# Side-chain replacements in a minibinder against pyocin activator protein PrtN

The target was the pyocin activator protein PrtN from Oxalobacteraceae, or possibly one domain of it. Its site lay near the N-terminus, and the binder was an 80-residue miniprotein that approached it with two helices.

Target sequence: MKAQMFLVMKYERMTMTLAEVCDEISMETGTAHNKISAGTFPIPTRKEGRNRVADVRDVGEYLDRQRQAAKEAHETRH

Starting binder sequence: SMSAEEEKALLRKFGRKLRRYGRKLKAGIRPGKNLRKYREILNVIEFMLDYLYENYPEAGREFAEELGFEEAKAEFEALQ

In silico complex, binder last:
């Protein structure tokens, strides 16, 4: 099952706050802010009022890519 | 790959969520309601049903019918 479905069922919205994203990807919020400022944050974000948010589909796609990359790295050793 | 037991548990979780959101959507389909809130609920339901249509089409059809989703969506759009 795609990660975006688990996220939608967990957060019950089509968007997540940056704090929620950081929790899911195990990144400190200060690090995330630095990466956003540098243009290196791996997930698209936008300002929505005073809050920075990400689309659940984009967060899920990132998580699925990370899972697939780890799987491929493991299989290459064997 | 998901076991049959995991699949059954997933579909039960989908059913509980869809019924809850379906009730919320139907409660909000009235003139003068805050349509932005109910648009978000509709988007979540549609996102979940699209997943079911692709992966579990029988369950997707059954849940959409149970919710009366196409009727509710059409009623919501008529209020735009």
């Amino acid at each position: 099952m795609k990660a975006q479905m688990f996220l939608v069922m967990k957060y019950e919205r089509m968007t997540m706050t940056l704090a929620e994203v950081c929790d899911e990807i195990s990144m400190e919020t200060g690090t995330a802010h630095n990466k956003i400022s540098a243009g290196t944050f791996p997930i698209p974000t936008r300002k929505e009022g005073r809050n920075r948010v990400a689309d659940v589909r984009d967060v899920g796609e990132y998580l699925d890519r990370q899972r697939q990359a780890a799987k491929e790295a493991h299989e290459t050793r064997h | 790959s998901m076991s049959a037991e995991e699949e059954k548990a997933l579909l039960r979780k989908f059913g509980r969520k869809l019924r809850r959101y379906g009730r919320k959507l139907k409660a909000g389909i009235r003139p003068g309601k805050n349509l932005r809130k109910y648009r978000e609920i509709l988007n979540v339901i549609e996102f979940m049903l699209d997943y079911l249509y692709e992966n579990y089409p029988e369950a997707g059809r059954e849940f959409a019918e149970e919710l009366g989703f196409e009727e509710a969506k059409a009623e919501f759009e008529a209020l735009q």

On the target, Gln4, Met5, Phe6, Val8 and Met9 formed a mostly nonpolar helical patch. Around it lay the loop residues Met1, Lys2, Glu12, Arg13 and Met14, the strand residue Thr15 and the helical Arg57.

All structures and outcomes here came from computed predictions of the interface, not from measurements. Each step was compared with the working design, meaning the best-ranked binder up to that point.

## Step 1: Glu40→Ile + Phe47→Ser

The predicted effect was negative, and neither replacement was kept. On binder helix 2, Glu40 had hydrogen-bonded to the backbone of target Met14, while Phe47 had rested against target Gln4, Met5, Val8, Met14 and Arg57. The variant could not be placed reliably on the target. An isoleucine side chain cannot make that hydrogen bond, and serine offers little nonpolar surface, so either change could have been responsible.

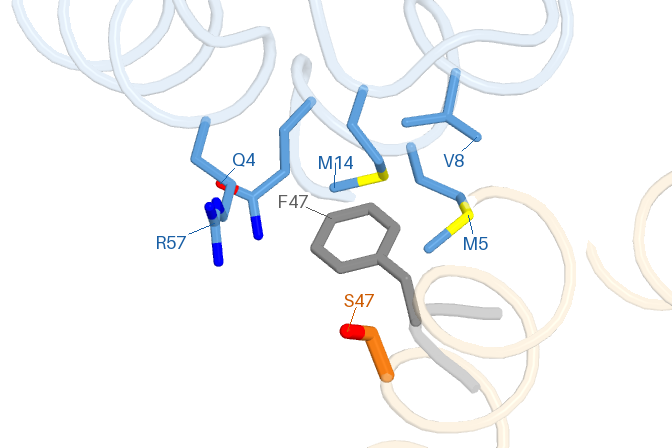
Phe47→Ser with the variant laid onto the earlier pose, showing the old side chain in gray, the new in orange, and target Gln4, Met5, Val8, Met14 and Arg57 in blue. Each close-up shows one of several predicted models, with close polar atoms joined by dashes; a bond that most other predictions lack is treated as absent in the text.

## Step 2: Leu10→Asp

This replacement was predicted to be neutral and was set aside. Aspartate on binder helix 1 touched target Met1 as leucine had, although binder Tyr21 lost its hydrogen bond to target Glu12. A position facing the end of the target chain may have been exposed enough to tolerate a charge.

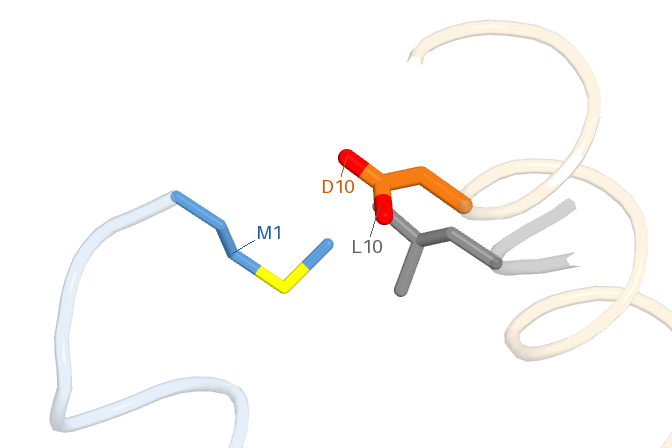
Binder Leu10→Asp beside target Met1.

## Step 3: Gly32→Leu

The prediction hardly moved, so glycine stayed. Neither residue in this binder loop made a lasting contact with the target. Elsewhere, binder Met48 came against target Met5, with no evident benefit.

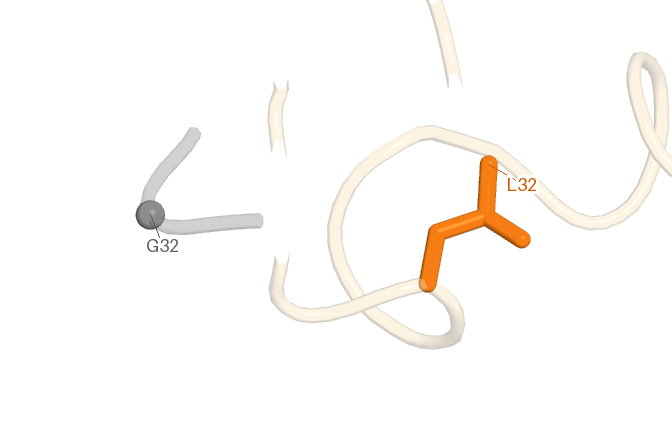
Gly32→Leu with the old binder laid onto the new pose and no target residue near enough to draw.

## Step 4: Glu40→Leu + Tyr51→Val

Together these had a neutral predicted effect and were not adopted. Binder Leu40 gave up both the hydrogen bond and the packing with target Met14. Further along helix 2, Val51 met target Gln4, Met5 and Val8, where tyrosine had met Met1 and Met5.

The binder also shifted. Its Met2 reached target Met1 and its Leu10 reached target Met5 and Phe6, while its Phe14 left target Met1 and its Val44 left target Arg13 and Met14. Gains and losses may have cancelled.

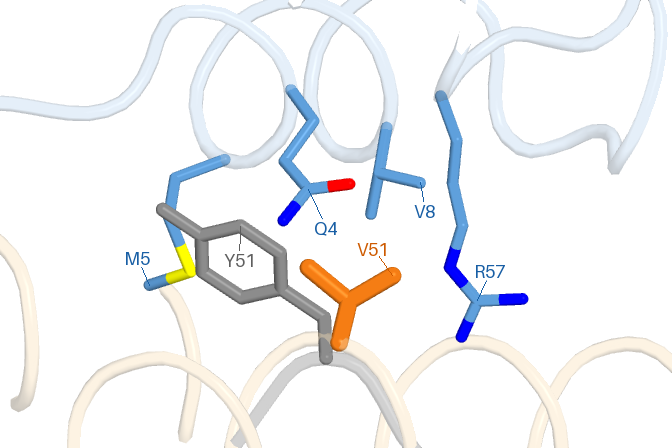
Tyr51→Val near target Gln4, Met5, Val8 and Arg57, with the old binder laid onto the new pose.

## Step 5: Phe14→Met

The predicted effect was positive, and methionine entered the working design. From binder helix 1, phenylalanine had touched target Met1, Met5 and Met9, whereas methionine kept only Met5 and Met9. A flexible chain plausibly fitted between those target methionines better than a rigid ring, though the contacts alone did not explain the gain.

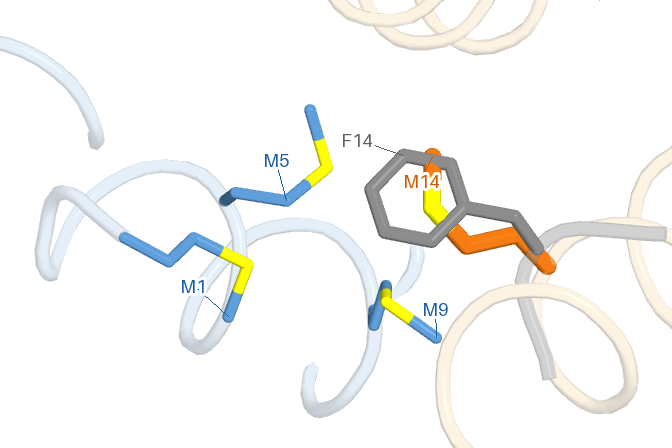
Binder Phe14→Met with target Met1, Met5 and Met9.

## Step 6: Met14→Ile + Leu42→Glu

No appreciable predicted effect followed, and the working design was unchanged. Binder Ile14 lay against target Met5 and Met9 just as methionine had, and position 42 on helix 2 had no stable target contact in either form. Position 14 therefore seemed to accept another aliphatic residue, although isoleucine was not tested alone.

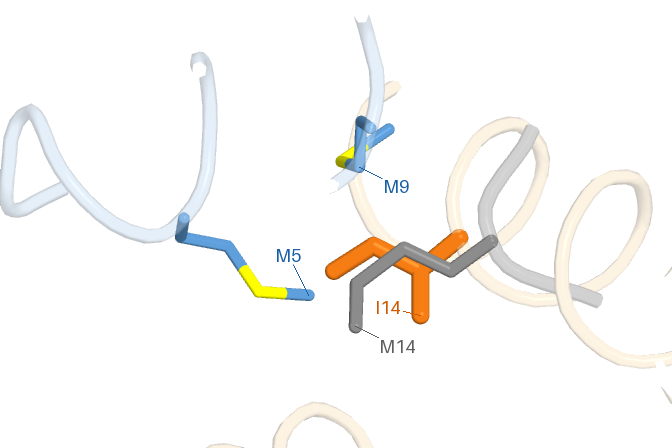
Binder Met14→Ile beside target Met5 and Met9.

## Step 7: Met2→Val + Phe47→Val

This pair had a positive predicted effect, and both valines were carried forward. Binder Val2, in a loop, reached target Met9, where methionine had found no regular partner. Val47 retained the ring's contacts with target Gln4, Val8, Met14 and Arg57, but not Met5.

The pose moved, bringing binder Glu7 against target Met5, and binder Leu10 and Lys13 to target Glu12, the lysine through a salt bridge. Binder Leu10 left target Met1, and binder Lys13 and Met14 left target Met9. A smaller residue at 47 may have let the helices settle differently, but neither replacement could be credited separately.

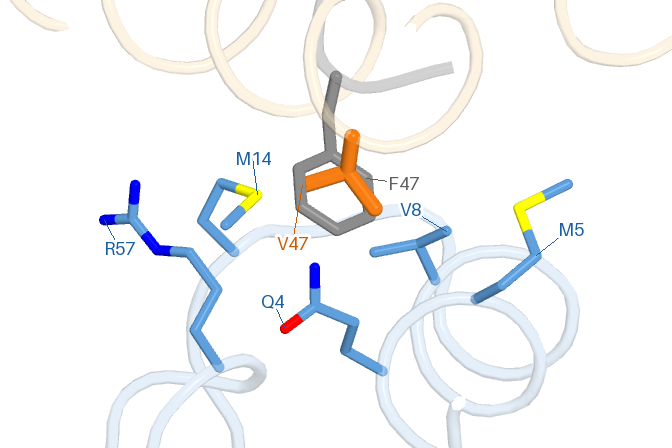
Binder Phe47→Val among target Gln4, Met5, Val8, Met14 and Arg57.

## Step 8: Tyr21→Phe

The predicted effect was strongly positive, and Phe21 joined the working design. Tyr21 on binder helix 1 had initially hydrogen-bonded to target Glu12, but by now held no consistent contact. Phenylalanine packed against that glutamate. Binder Lys13 regained target Met9, and binder Met14 engaged target Met5 and Met9, while binder Val2 and Leu10 left target Met9 and binder Glu7 left target Met5.

Burying a hydroxyl without a partner is costly, so removing it may have allowed the middle of the helix to sit closer.

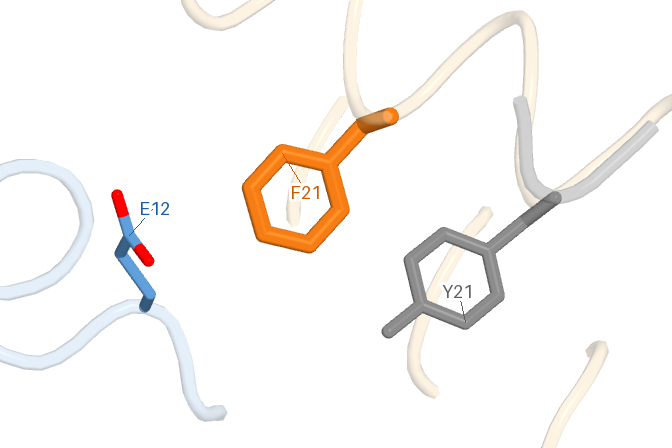
Tyr21→Phe beside target Glu12, with the old binder laid onto the new pose.

## Step 9: Val47→Arg

Arginine had a large negative predicted effect and was rejected. Binder Val47 had been nestled among target Gln4, Met5, Val8 and Met14, and the variant yielded no dependable pose. A long, charged side chain probably could not fit this mostly nonpolar spot, and nearby target Arg57 may have repelled it.

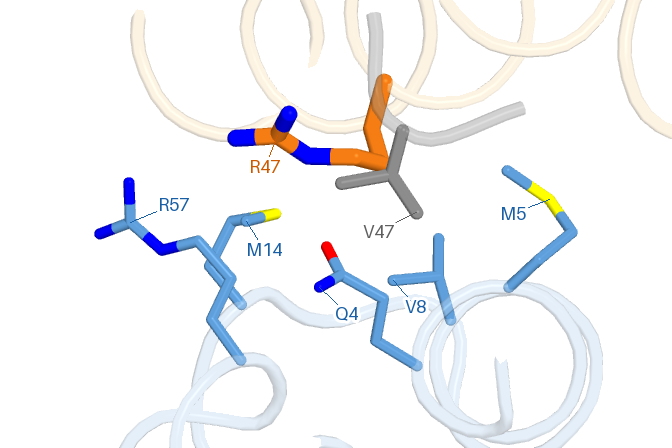
Binder Val47→Arg with target Gln4, Met5, Val8, Met14 and Arg57.

## Step 10: Glu54→Met

The outcome was neutral in the prediction, and glutamate remained. Neither side chain at this position on binder helix 2 engaged the target consistently in this comparison, which suggested a peripheral role.

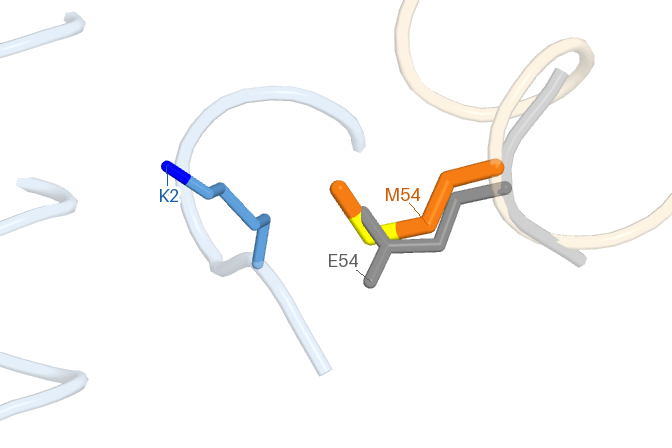
Binder Glu54→Met near target Lys2.

## Step 11: Val44→Ile

A positive predicted effect brought Ile44 into the working design. Valine on binder helix 2 had contacted target Val8, Arg13 and Met14, and isoleucine contacted only Arg13 and Met14. Its extra carbon may have filled the space against the target loop more snugly, although no new partner accounted for the improvement.

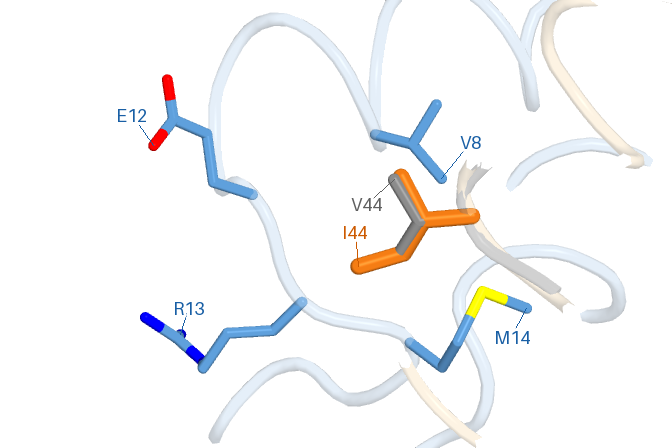
Binder Val44→Ile with target Val8, Glu12, Arg13 and Met14.

## Step 12: Leu10→Ile

Here the predicted effect was negative, so leucine was retained. Binder Leu10 had only grazed target Met5 and Phe6, and isoleucine made no lasting contact. Binder Val47 also lost target Met5, and binder Tyr51 lost target Phe6. Because aspartate had been tolerated here in the starting design, a strict need for leucine seemed unlikely. Branching next to the backbone may instead have disturbed the packing of this later pose.

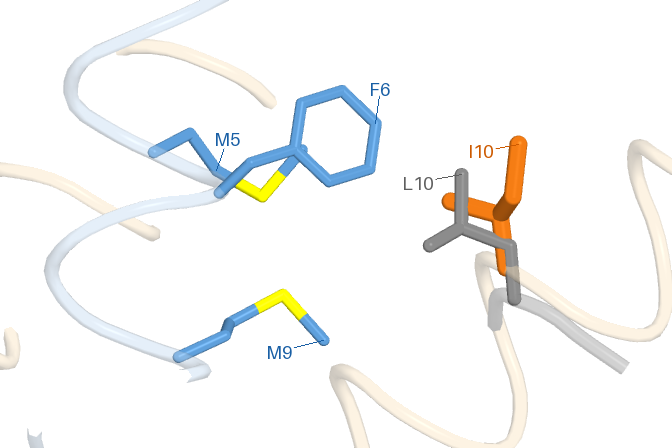
Binder Leu10→Ile near target Met5, Phe6 and Met9.

## Step 13: Ile44→Ala

The predicted effect was sharply negative, and alanine was discarded. Binder Ile44 had leaned on target Arg13 and Met14, and without it no trustworthy arrangement of the complex emerged. The order of alanine, valine and isoleucine suggested that this position needed enough nonpolar bulk to reach the target loop.

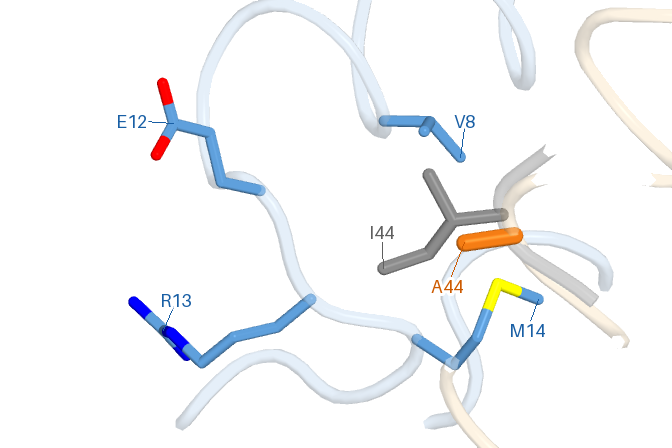
Binder Ile44→Ala with target Val8, Glu12, Arg13 and Met14.

## Step 14: Tyr51→Thr

Threonine was strongly negative in its predicted effect and was not kept. Binder Tyr51 had covered target Met5 and Phe6. Threonine kept Met5 and hydrogen-bonded to target Gln4, but no longer reached Phe6. On binder helix 1, Lys13 lost target Met9, Met14 lost target Met5, and Lys17 lost its hydrogen bond to the target Met9 backbone, while Leu10 picked up that methionine.

The new hydrogen bond apparently did not repay these losses. Similarly sized valine had been tolerated in step 4, alongside Glu40→Leu and in a shifted pose, so the cost may have reflected polarity or this pose's reliance on the ring.

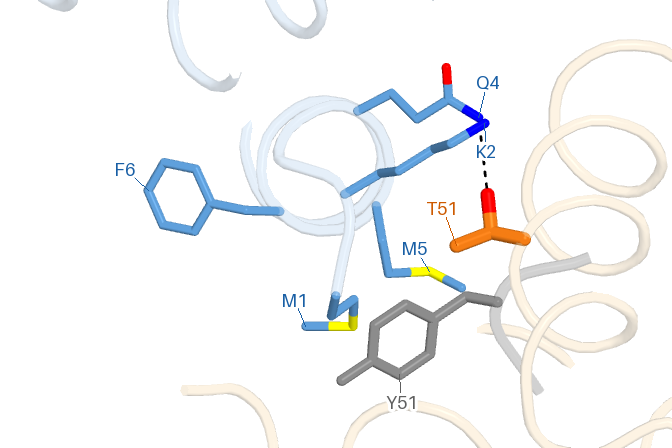
Binder Tyr51→Thr with target Met1, Lys2, Gln4, Met5 and Phe6.

## Step 15: Ile44→Glu

A large negative predicted effect left isoleucine in place. Binder Glu44 touched target Val8 and Met14 instead of Arg13 and Met14, and binder Tyr51 lost target Phe6. No salt bridge formed with target Arg13, so the carboxylate probably sat uncompensated against nonpolar groups.

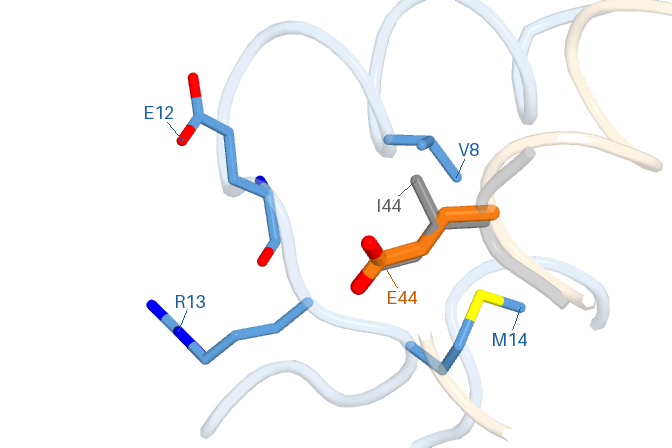
Binder Ile44→Glu with target Val8, Glu12, Arg13 and Met14.

## Step 16: Arg20→Gln + Phe21→Leu

The combined predicted effect was negative, and both replacements were dropped. Binder Arg20 had formed a salt bridge with target Glu12, and Phe21 had packed against the same residue. Neither new side chain held a target contact. Binder Lys17 also lost its hydrogen bond to the target Met9 backbone, although binder Ile44 gained target Val8. A looser hold on Glu12 was the likely cause, but the roles of charge and ring could not be separated.

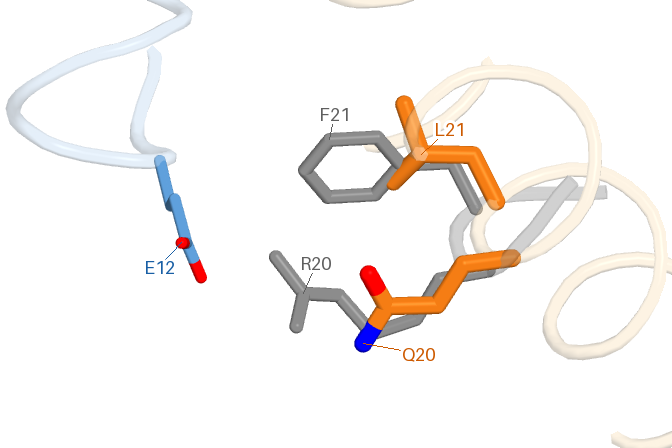
Binder Arg20→Gln + Phe21→Leu beside target Glu12.

## The final design

The best variant was the working design from step 11, carrying Met2→Val + Phe14→Met + Tyr21→Phe + Val44→Ile + Phe47→Val. It ranked far above the start, and its interface was predicted with confidence.

Final binder sequence: SVSAEEEKALLRKMGRKLRRFGRKLKAGIRPGKNLRKYREILNIIEVMLDYLYENYPEAGREFAEELGFEEAKAEFEALQ

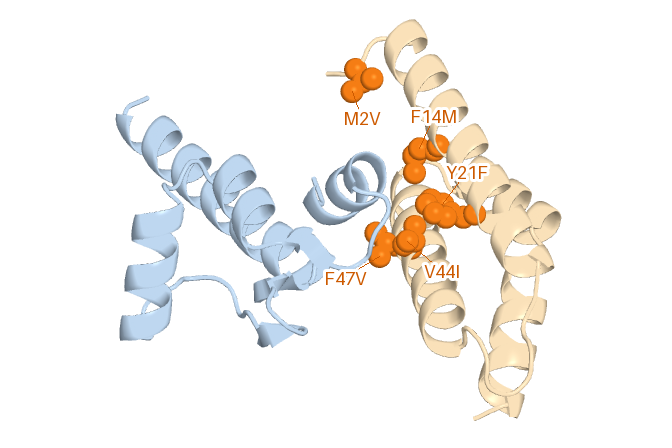
The whole final complex, with the target in pale blue, the binder in pale orange and the side chains that differ from the start as orange spheres.

## What this target wants from a binder

On binder helix 2, the predictions favored nonpolar side chains of fitting size: isoleucine at 44 against target Arg13 and Met14, and a hydrophobic residue at 47 against target Gln4, Met5, Val8, Met14 and Arg57. Valine served at 47, though it arrived only with Met2→Val. In the final pose, the ring of Tyr51 was preferred over target Met5 and Phe6. Binder Glu40 hydrogen-bonded to the target Met14 backbone but was never changed alone. Binder Asn43 and Met48 added packing on target Met14 and Met9 respectively, while Glu54 paired with target Lys2 in the final model yet appeared replaceable.

On binder helix 1, the predictions favored an aliphatic residue at 14 against target Met5 and Met9, with Lys13 also lying on Met9. Around target Glu12 they favored phenylalanine over tyrosine at 21, accompanied by salt bridges from Lys17 and Arg20.

They disfavored arginine at binder position 47, alanine or glutamate at 44, threonine at 51 and isoleucine at 10, as well as the pairs Glu40→Ile + Phe47→Ser and Arg20→Gln + Phe21→Leu. Adding hydrophobic side chains outside the central patch, at 32 or 54, brought no predicted benefit.